# A two-helix minibinder against an Acuticoccus DUF952 protein

## The two helices and their footing

The starting design was a 67-residue minibinder, two helices joined by a loop, set against a DUF952 domain-containing protein from Acuticoccus.

Target sequence: MYKLLRPTELATFVTKWTFEGSEDDVRDGFIHLSTEGQMSGTLEKHFSRDSNIFALDCSLLIGTAKLVWEPSRGGQLFPHLYRPLQMSDVRAIIPLPGKIWPVAI

Starting binder: MSEEELQRVAFLIRLKAVKEAIEKGEPIPLDVQKLSEKGAEDYPLEKIDELLKKIKKFLEKLEKENQ

Computed backbone of the complex, before any changes:
């Protein structure tokens, strides 16, 4: 389970020590997360113009009360977080394909 | 230091390791999570602001490359 961030969004996260969400997350009232299987669809749909992207491993949220699985585009269930993301929720910070890792996820 | 503060410092240390790996063209160390948690326990509190500034500058550079 992952949160995909642009570098500027990650910079905001480290500045505030919590992450209240991307522009879409704030508008929708929850933080959009992706499973590993959903990540390439999210990257294609929302990050197609970004070469530097970070995937935050949020697997610690699985089974917690604020993580809710809800239908989204195509009727597939997506994980939604109904609180700000905390640094303690993040197990790993994974740079996706960029200058050093030219491999698609 | 509270557990939450420990995890915040560990997050910054992990992100520093990612930054250095990218700059050197090297893979991220396999033990980065364990090392960051241990490093956070002993991290000099007066150096947290310096680390944050370096990380933010790095992220700003990467964002310019996205444009």
């Amino acid at each position: 389970m992952y949160k995909l961030l642009r570098p500027t969004e990650l910079a905001t996260f480290v500045t505030k020590w919590t992450f209240e969400g991307s522009e879409d997350d704030v508008r929708d009232g929850f933080i959009h997360l992706s499973t590993e299987g959903q990540m390439s669809g999210t990257l294609e749909k929302h990050f197609s113009r970004d070469s530097n992207i970070f995937a935050l491993d949020c697997s610690l949220l699985i089974g917690t009360a604020k993580l809710v699985w809800e239908p989204s585009r195509g009727g597939q269930l997506f994980p939604h977080l109904y609180r700000p993301l905390q640094m303690s929720d993040v197990r790993a910070i994974i740079p996706l394909p960029g200058k050093i890792w030219p491999v698609a996820i | 230091m509270s557990e939450e503060e420990l995890q915040r410092v560990a997050f910054l240390i992990r992100l520093k390791a990612v930054k250095e790996a990218i700059e050197k063209g090297e893979p991220i160390p396999l033990d980065v999570q364990k090392l960051s948690e241990k490093g956070a326990e002993d991290y000099p509190l007066e150096k947290i602001d310096e680390l944050l500034k370096k990380i933010k500058k790095f992220l700003e550079k990467l964002e310019k490359e996205n444009q």

Binder helix 1 laid F11, L15 and V18 across a nonpolar target surface that included L10, V14, M87 and I93. On helix 2, L59 and L62 covered target P7 and F54, while N66, just past the helix, hydrogen-bonded to target S51 and N52.

Binding was never measured; every structure and outcome here is a computed prediction. Each design was built on the template, the best binder so far, and compared with it.

Design 1 combined Q7M, Q33L and N66Y, and was predicted to bind far more loosely than the template. Binder Q7 had rested on target S88, Q33 had grazed R91, and N66 had bonded to the S51–N52 loop. No reliable pose emerged. A bulky tyrosine may not reproduce the bonds of a small amide, though any of the replacements could have contributed.

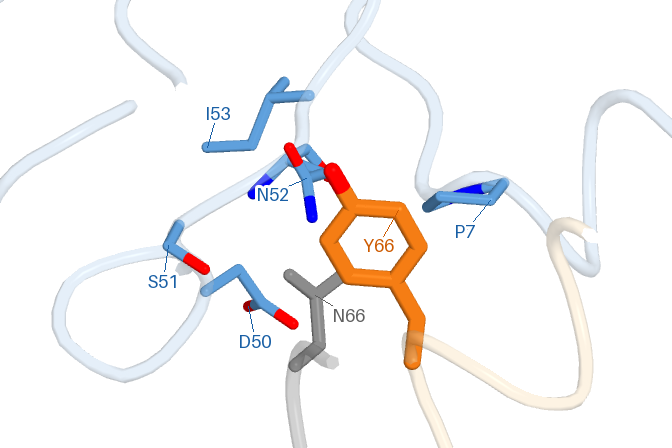
N66Y overlaid on the earlier pose, with the old side chain gray, the new one orange and target P7, D50, S51, N52 and I53 blue. In every panel, a dashed line is a polar contact in that particular model; the text counts only contacts that most of the models share.

Following R8D and E23I, design 2 was expected to bind much more weakly. The model could not place it with confidence. Binder E23 had no lasting contact, but R8 had lain against target W17 and M87. Aspartate is short and oppositely charged, and probably could not cover tryptophan as arginine did.

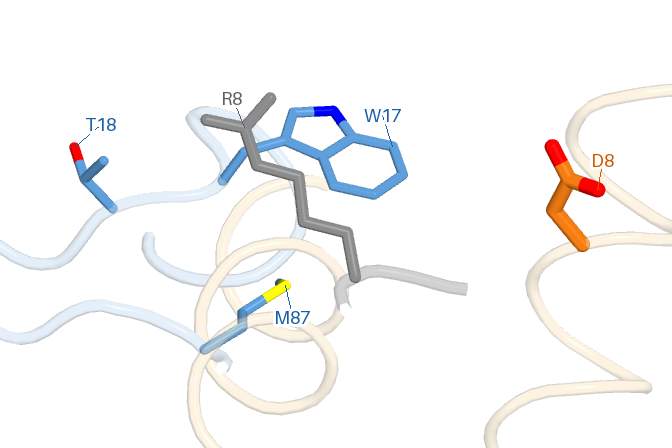
R8D overlaid on the earlier pose, near target W17, T18 and M87.

## The connecting loop and its flanking helices

Judged against the template, design 3, with P29T and D31N, had a firmer predicted hold. Neither loop position had made steady contact before. Now the pose shifted, T29 packed against target I94, and N31 lightly touched R91 and A92. The backbones of binder L30 and V32 hydrogen-bonded to target I93 and R91, and Q33 reached the backbone of S88 and V90.

Proline restricts a backbone, whereas threonine suits an extended one, so the loop may have become better able to pair with the target strand. The two replacements were not tested separately, and both entered the template.

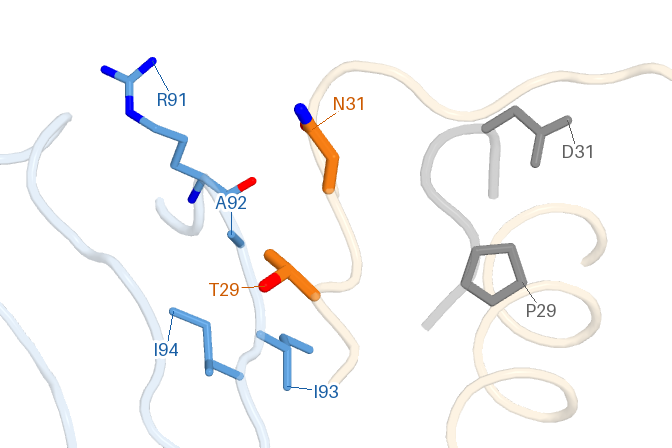
P29T and D31N beside target R91, A92, I93 and I94, with the old binder overlaid on the new pose.

Design 4 carried Q7E and R14E, and its predicted binding was looser than the template's. Neither position had a steady contact in the template. In a shifted pose, E7 met target S88 and E14 met I93, while binder F11 left W17, L15 left V14 and I22 left F54. Trading nonpolar packing for a carboxylate against isoleucine was plausibly a poor exchange.

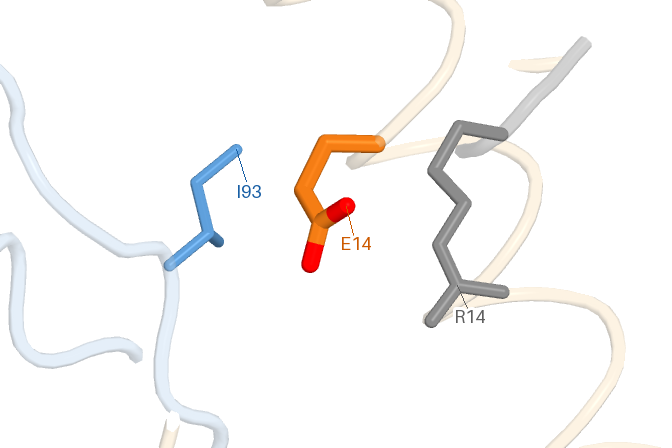
R14E beside target I93.

With Q7E, I55V and K56I, design 5 was predicted to bind much more weakly. Binder E7 only brushed target W17, and V55, like the isoleucine before it, stayed off the target. I56 packed on A11, which the lysine had merely grazed. These small changes did not explain so large a decline.

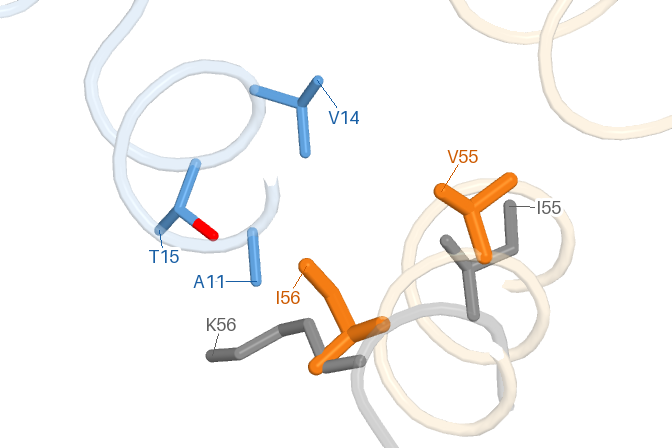
K56I and I55V with target A11, V14 and T15.

Compared with the template, the modelled grip of design 6, bearing I22V, Q33K and K56I, was looser. The smaller V22 kept target P95 but lost F54, while I56 gained A11 and V14. K33 only skimmed R91 and A92, giving up glutamine's bonds to the target backbone. The bond between binder L30 and target I93 also vanished, suggesting that the loop had loosened.

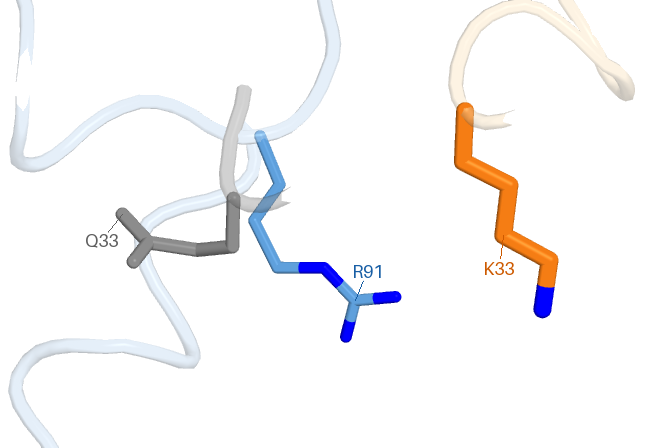
Q33K near target R91, with the old binder overlaid on the new pose.

Design 7 introduced L30R, N31R and L59I, and likely bound far more loosely than the template. No dependable pose was found. The two arginines entered a loop that ran beside target R91, where like charges might repel. Isoleucine, which branches close to the backbone, may also have fitted poorly where L59 had covered target P7, L10, A11 and F54.

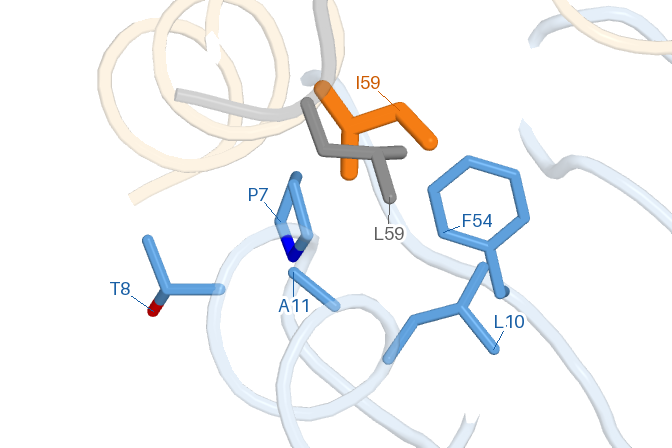
L59I overlaid on the earlier pose, among target P7, T8, L10, A11 and F54.

## The loop along the target strand

After Q7E and Q33K, design 8 was computed to bind much more weakly. Position 7 remained out of contact, and K33 kept none of glutamine's interactions with target L60, S88, V90 and R91. The binder moved, and L30 and V32 both lost their backbone bonds to the target strand, which probably accounted for much of the decline.

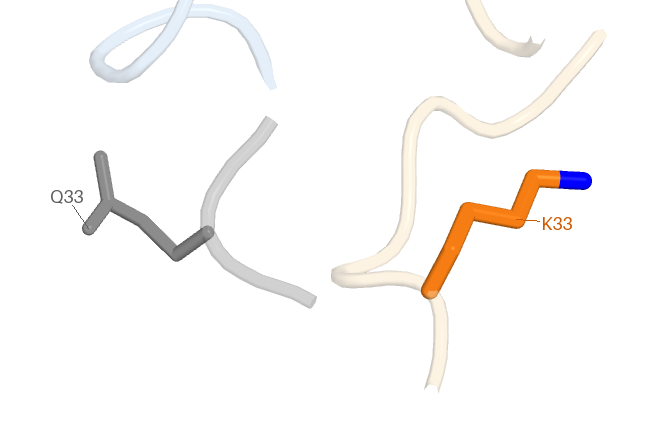
Q33K with the old binder overlaid on the new pose and no target residue close enough to draw.

Against the template, design 9, with Q33K and I55V, had a far looser predicted hold. Neither new side chain engaged the target. The pose shifted, breaking the bond from binder L30 to target I93 and parting V32 from V90 and L15 from V14. Lysine at 33 had again accompanied a loosened loop, although never as the only replacement.

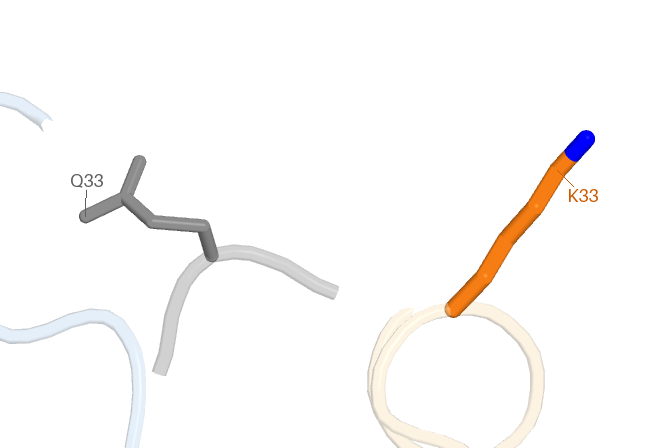
Q33K, with the old binder overlaid on the new pose and no target residue within drawing range.

Design 10 brought together I28R, Q33W and L62V, and its expected binding was far looser. Its position on the target was uncertain. Binder I28 had packed on target P95, Q33 had bonded to the backbone of S88 and V90, and L62 had covered P7, N52 and F54. Added charge, added bulk and shortened reach, respectively, could each have disturbed those fits.

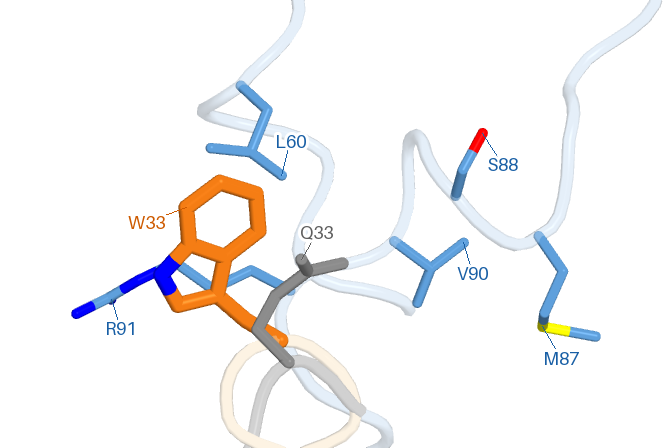
Q33W beside target L60, M87, S88, V90 and R91.

Following G25M, E26N and V32I, design 11 was predicted to bind much more weakly. Positions 25 and 26 stayed off the target. V32 had nestled among target M87, V90, R91, A92 and I93, but I32 made no steady contact, and L30 and Q33 lost hydrogen bonds. New packing by L15 and V18 evidently did not compensate. The site may have been too tight for isoleucine, or removing the flexible glycine may have reshaped the loop.

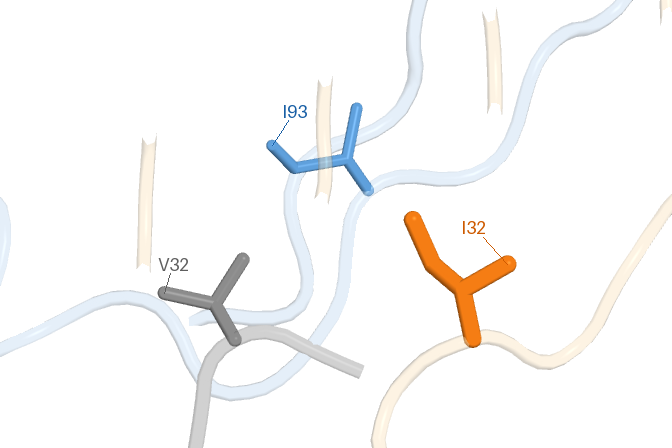
V32I near target I93, with the old binder overlaid on the new pose.

## The nonpolar surface and its polar rim

Relative to the template, design 12, with L15H, K56M and N66H, had a far looser computed grip. No trustworthy pose was obtained. Binder K56 had been peripheral, but L15 had packed on target V14, and N66 had bonded to D50, S51 and N52. Histidine may have been too polar at 15 or the wrong shape at 66.

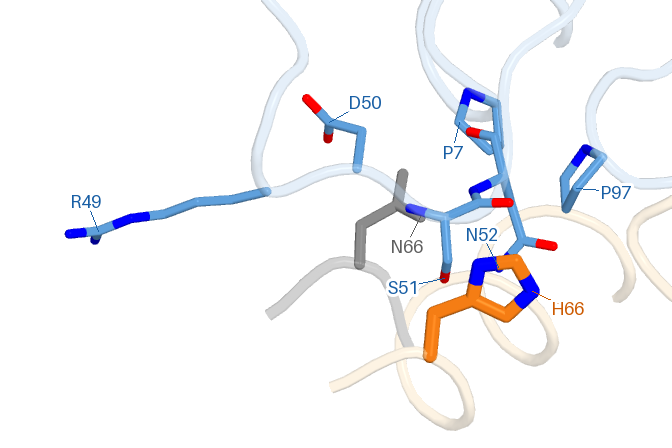
N66H overlaid on the earlier pose, near target P7, R49, D50, S51, N52 and P97.

Design 13 contained V32N, K56T and E63I, and likely bound far more loosely. Its placement was unresolved. Asparagine brought a polar amide to valine's largely nonpolar site beside target M87, V90 and I93. Isoleucine at 63 removed a like charge near target D50, but also the side chain that could hydrogen-bond to T8. Either loss may have mattered more than shortening the marginal K56.

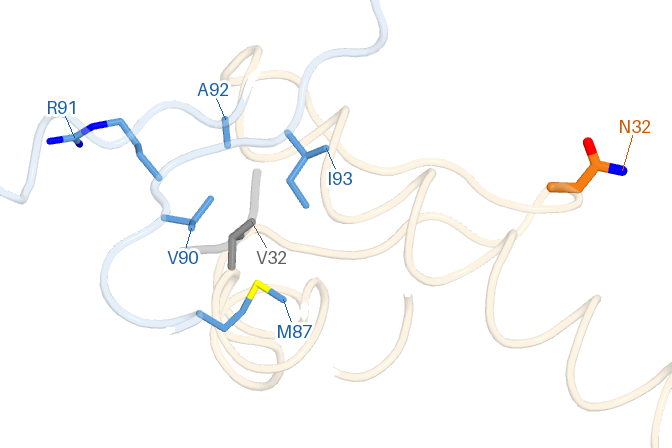
V32N overlaid on the earlier pose, among target M87, V90, R91, A92 and I93.

After R8M, F11W and L59M, design 14 was expected to bind much more weakly. It had no convincing pose. Methionine could not supply R8's side-chain bonds to the backbone of target V14 and T15. Tryptophan enlarged F11, which already met V14, W17, M87 and I93, and M59 altered the shape covering L10 and F54. Staying nonpolar may not be enough at such closely packed positions.

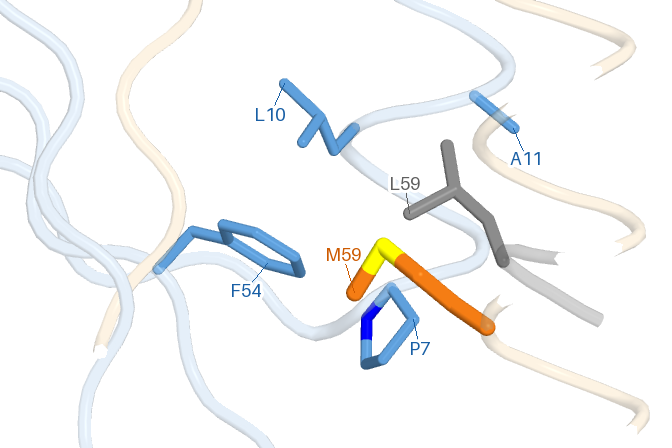
L59M overlaid on the earlier pose, among target P7, L10, A11 and F54.

Judged against the template, design 15, with Q7E and L52E, had a far looser predicted hold. The binder shifted, bringing E7 onto target S88 and E52 onto V14, which leucine had only grazed. Binder L15 lost V14, F11 lost W17 and I22 lost F54. A carboxylate pressed against valine gives up water without gaining a polar partner, a plausible cost here.

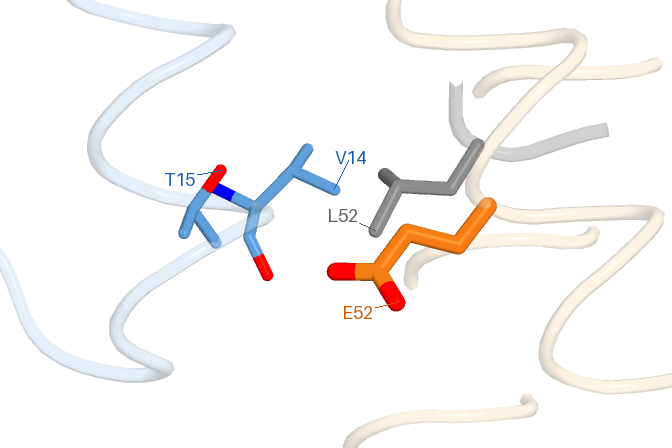
L52E beside target V14 and T15.

Design 16 paired R8I with L52F, and was predicted to bind far more loosely. The model settled on no reliable arrangement. Isoleucine at 8 lacked arginine's reach and hydrogen-bond donors, while phenylalanine at 52 may have crowded target V14 and T15.

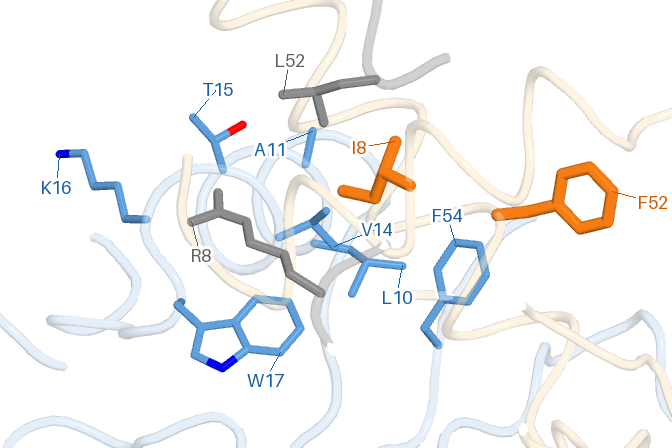
R8I and L52F overlaid on the earlier pose, near target L10, A11, V14, T15, K16, W17 and F54.

## The surface around target F54 and P95

Following K19L, I22V and Q33K, design 17 was predicted to bind more strongly. Binder K19 had made no steady contact, but L19 packed on target F54, taking over the contact that V22 gave up. V22 stayed on P95, joined by V18, and P27 reached P97. This time K33 bonded to the backbone of S88 and packed on R91, and the loop remained paired with the strand.

Design 6 had shared I22V and Q33K, with K56I instead of K19L. The contrast suggested that leucine against the aromatic F54 helped to seat the binder, without isolating its effect. It also showed that lysine at 33 could be accommodated. All three replacements entered the template.

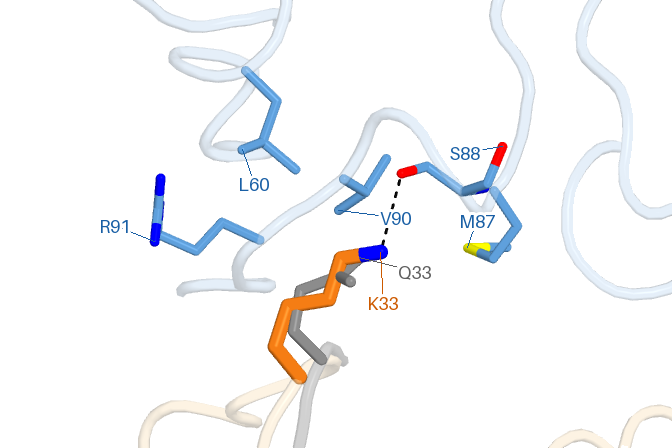
Q33K beside target L60, M87, S88, V90 and R91.

Measured against this template, design 18, with V22I, T29I and L52Y, had a far looser predicted hold. No confident placement emerged. Binder V22 had packed on target P95, T29 on I94 and L52 on T15, and each was enlarged. Isoleucine at 22 had been tolerated earlier, though not alongside L19. Crowding by tyrosine would echo L52F, but neither aromatic was tried alone.

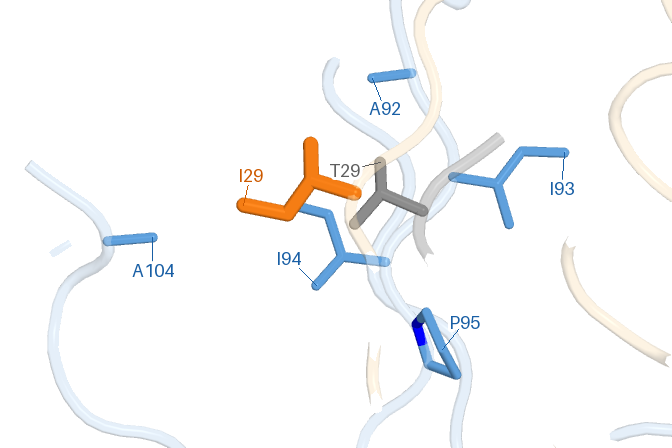
T29I beside target A92, I93, I94, P95 and A104.

## The assembled interface

The best overall was design 17, which carried K19L, I22V, P29T, D31N and Q33K. Its interface was modelled with confidence, and it was predicted to bind far better than the starting design.

Final binder: MSEEELQRVAFLIRLKAVLEAVEKGEPITLNVKKLSEKGAEDYPLEKIDELLKKIKKFLEKLEKENQ

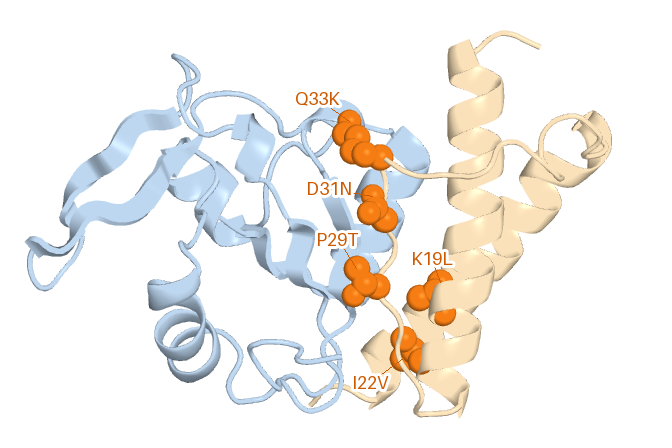
The final complex, with the target pale blue, the binder pale orange and side chains that differ from the start as orange spheres.

Because replacements always came in groups, the preferences at single positions remain inferences. The predictions favored a loop whose backbone, at binder L30 and V32, paired with target I93 and R91. That pairing came with threonine at 29, asparagine at 31 and a compact valine at 32. At 33, either glutamine or, in the final setting, lysine could donate a hydrogen bond to the backbone of target S88.

On the helices, the predictions favored fitted nonpolar side chains: binder F11 and L15 on target V14, V18 and V22 on P95, L19 on F54, and L59 and L62 over P7 and F54. Polar residues secured the rim, with binder R8 at target T15 and W17, E63 at T8, and N66 at D50 through N52.

The predictions argued against replacing R8 or N66, putting an aromatic or acidic residue at 52, and adding glutamate at 7 or 14. They also disfavored combinations that pulled the loop off the target strand, even when new packing appeared elsewhere.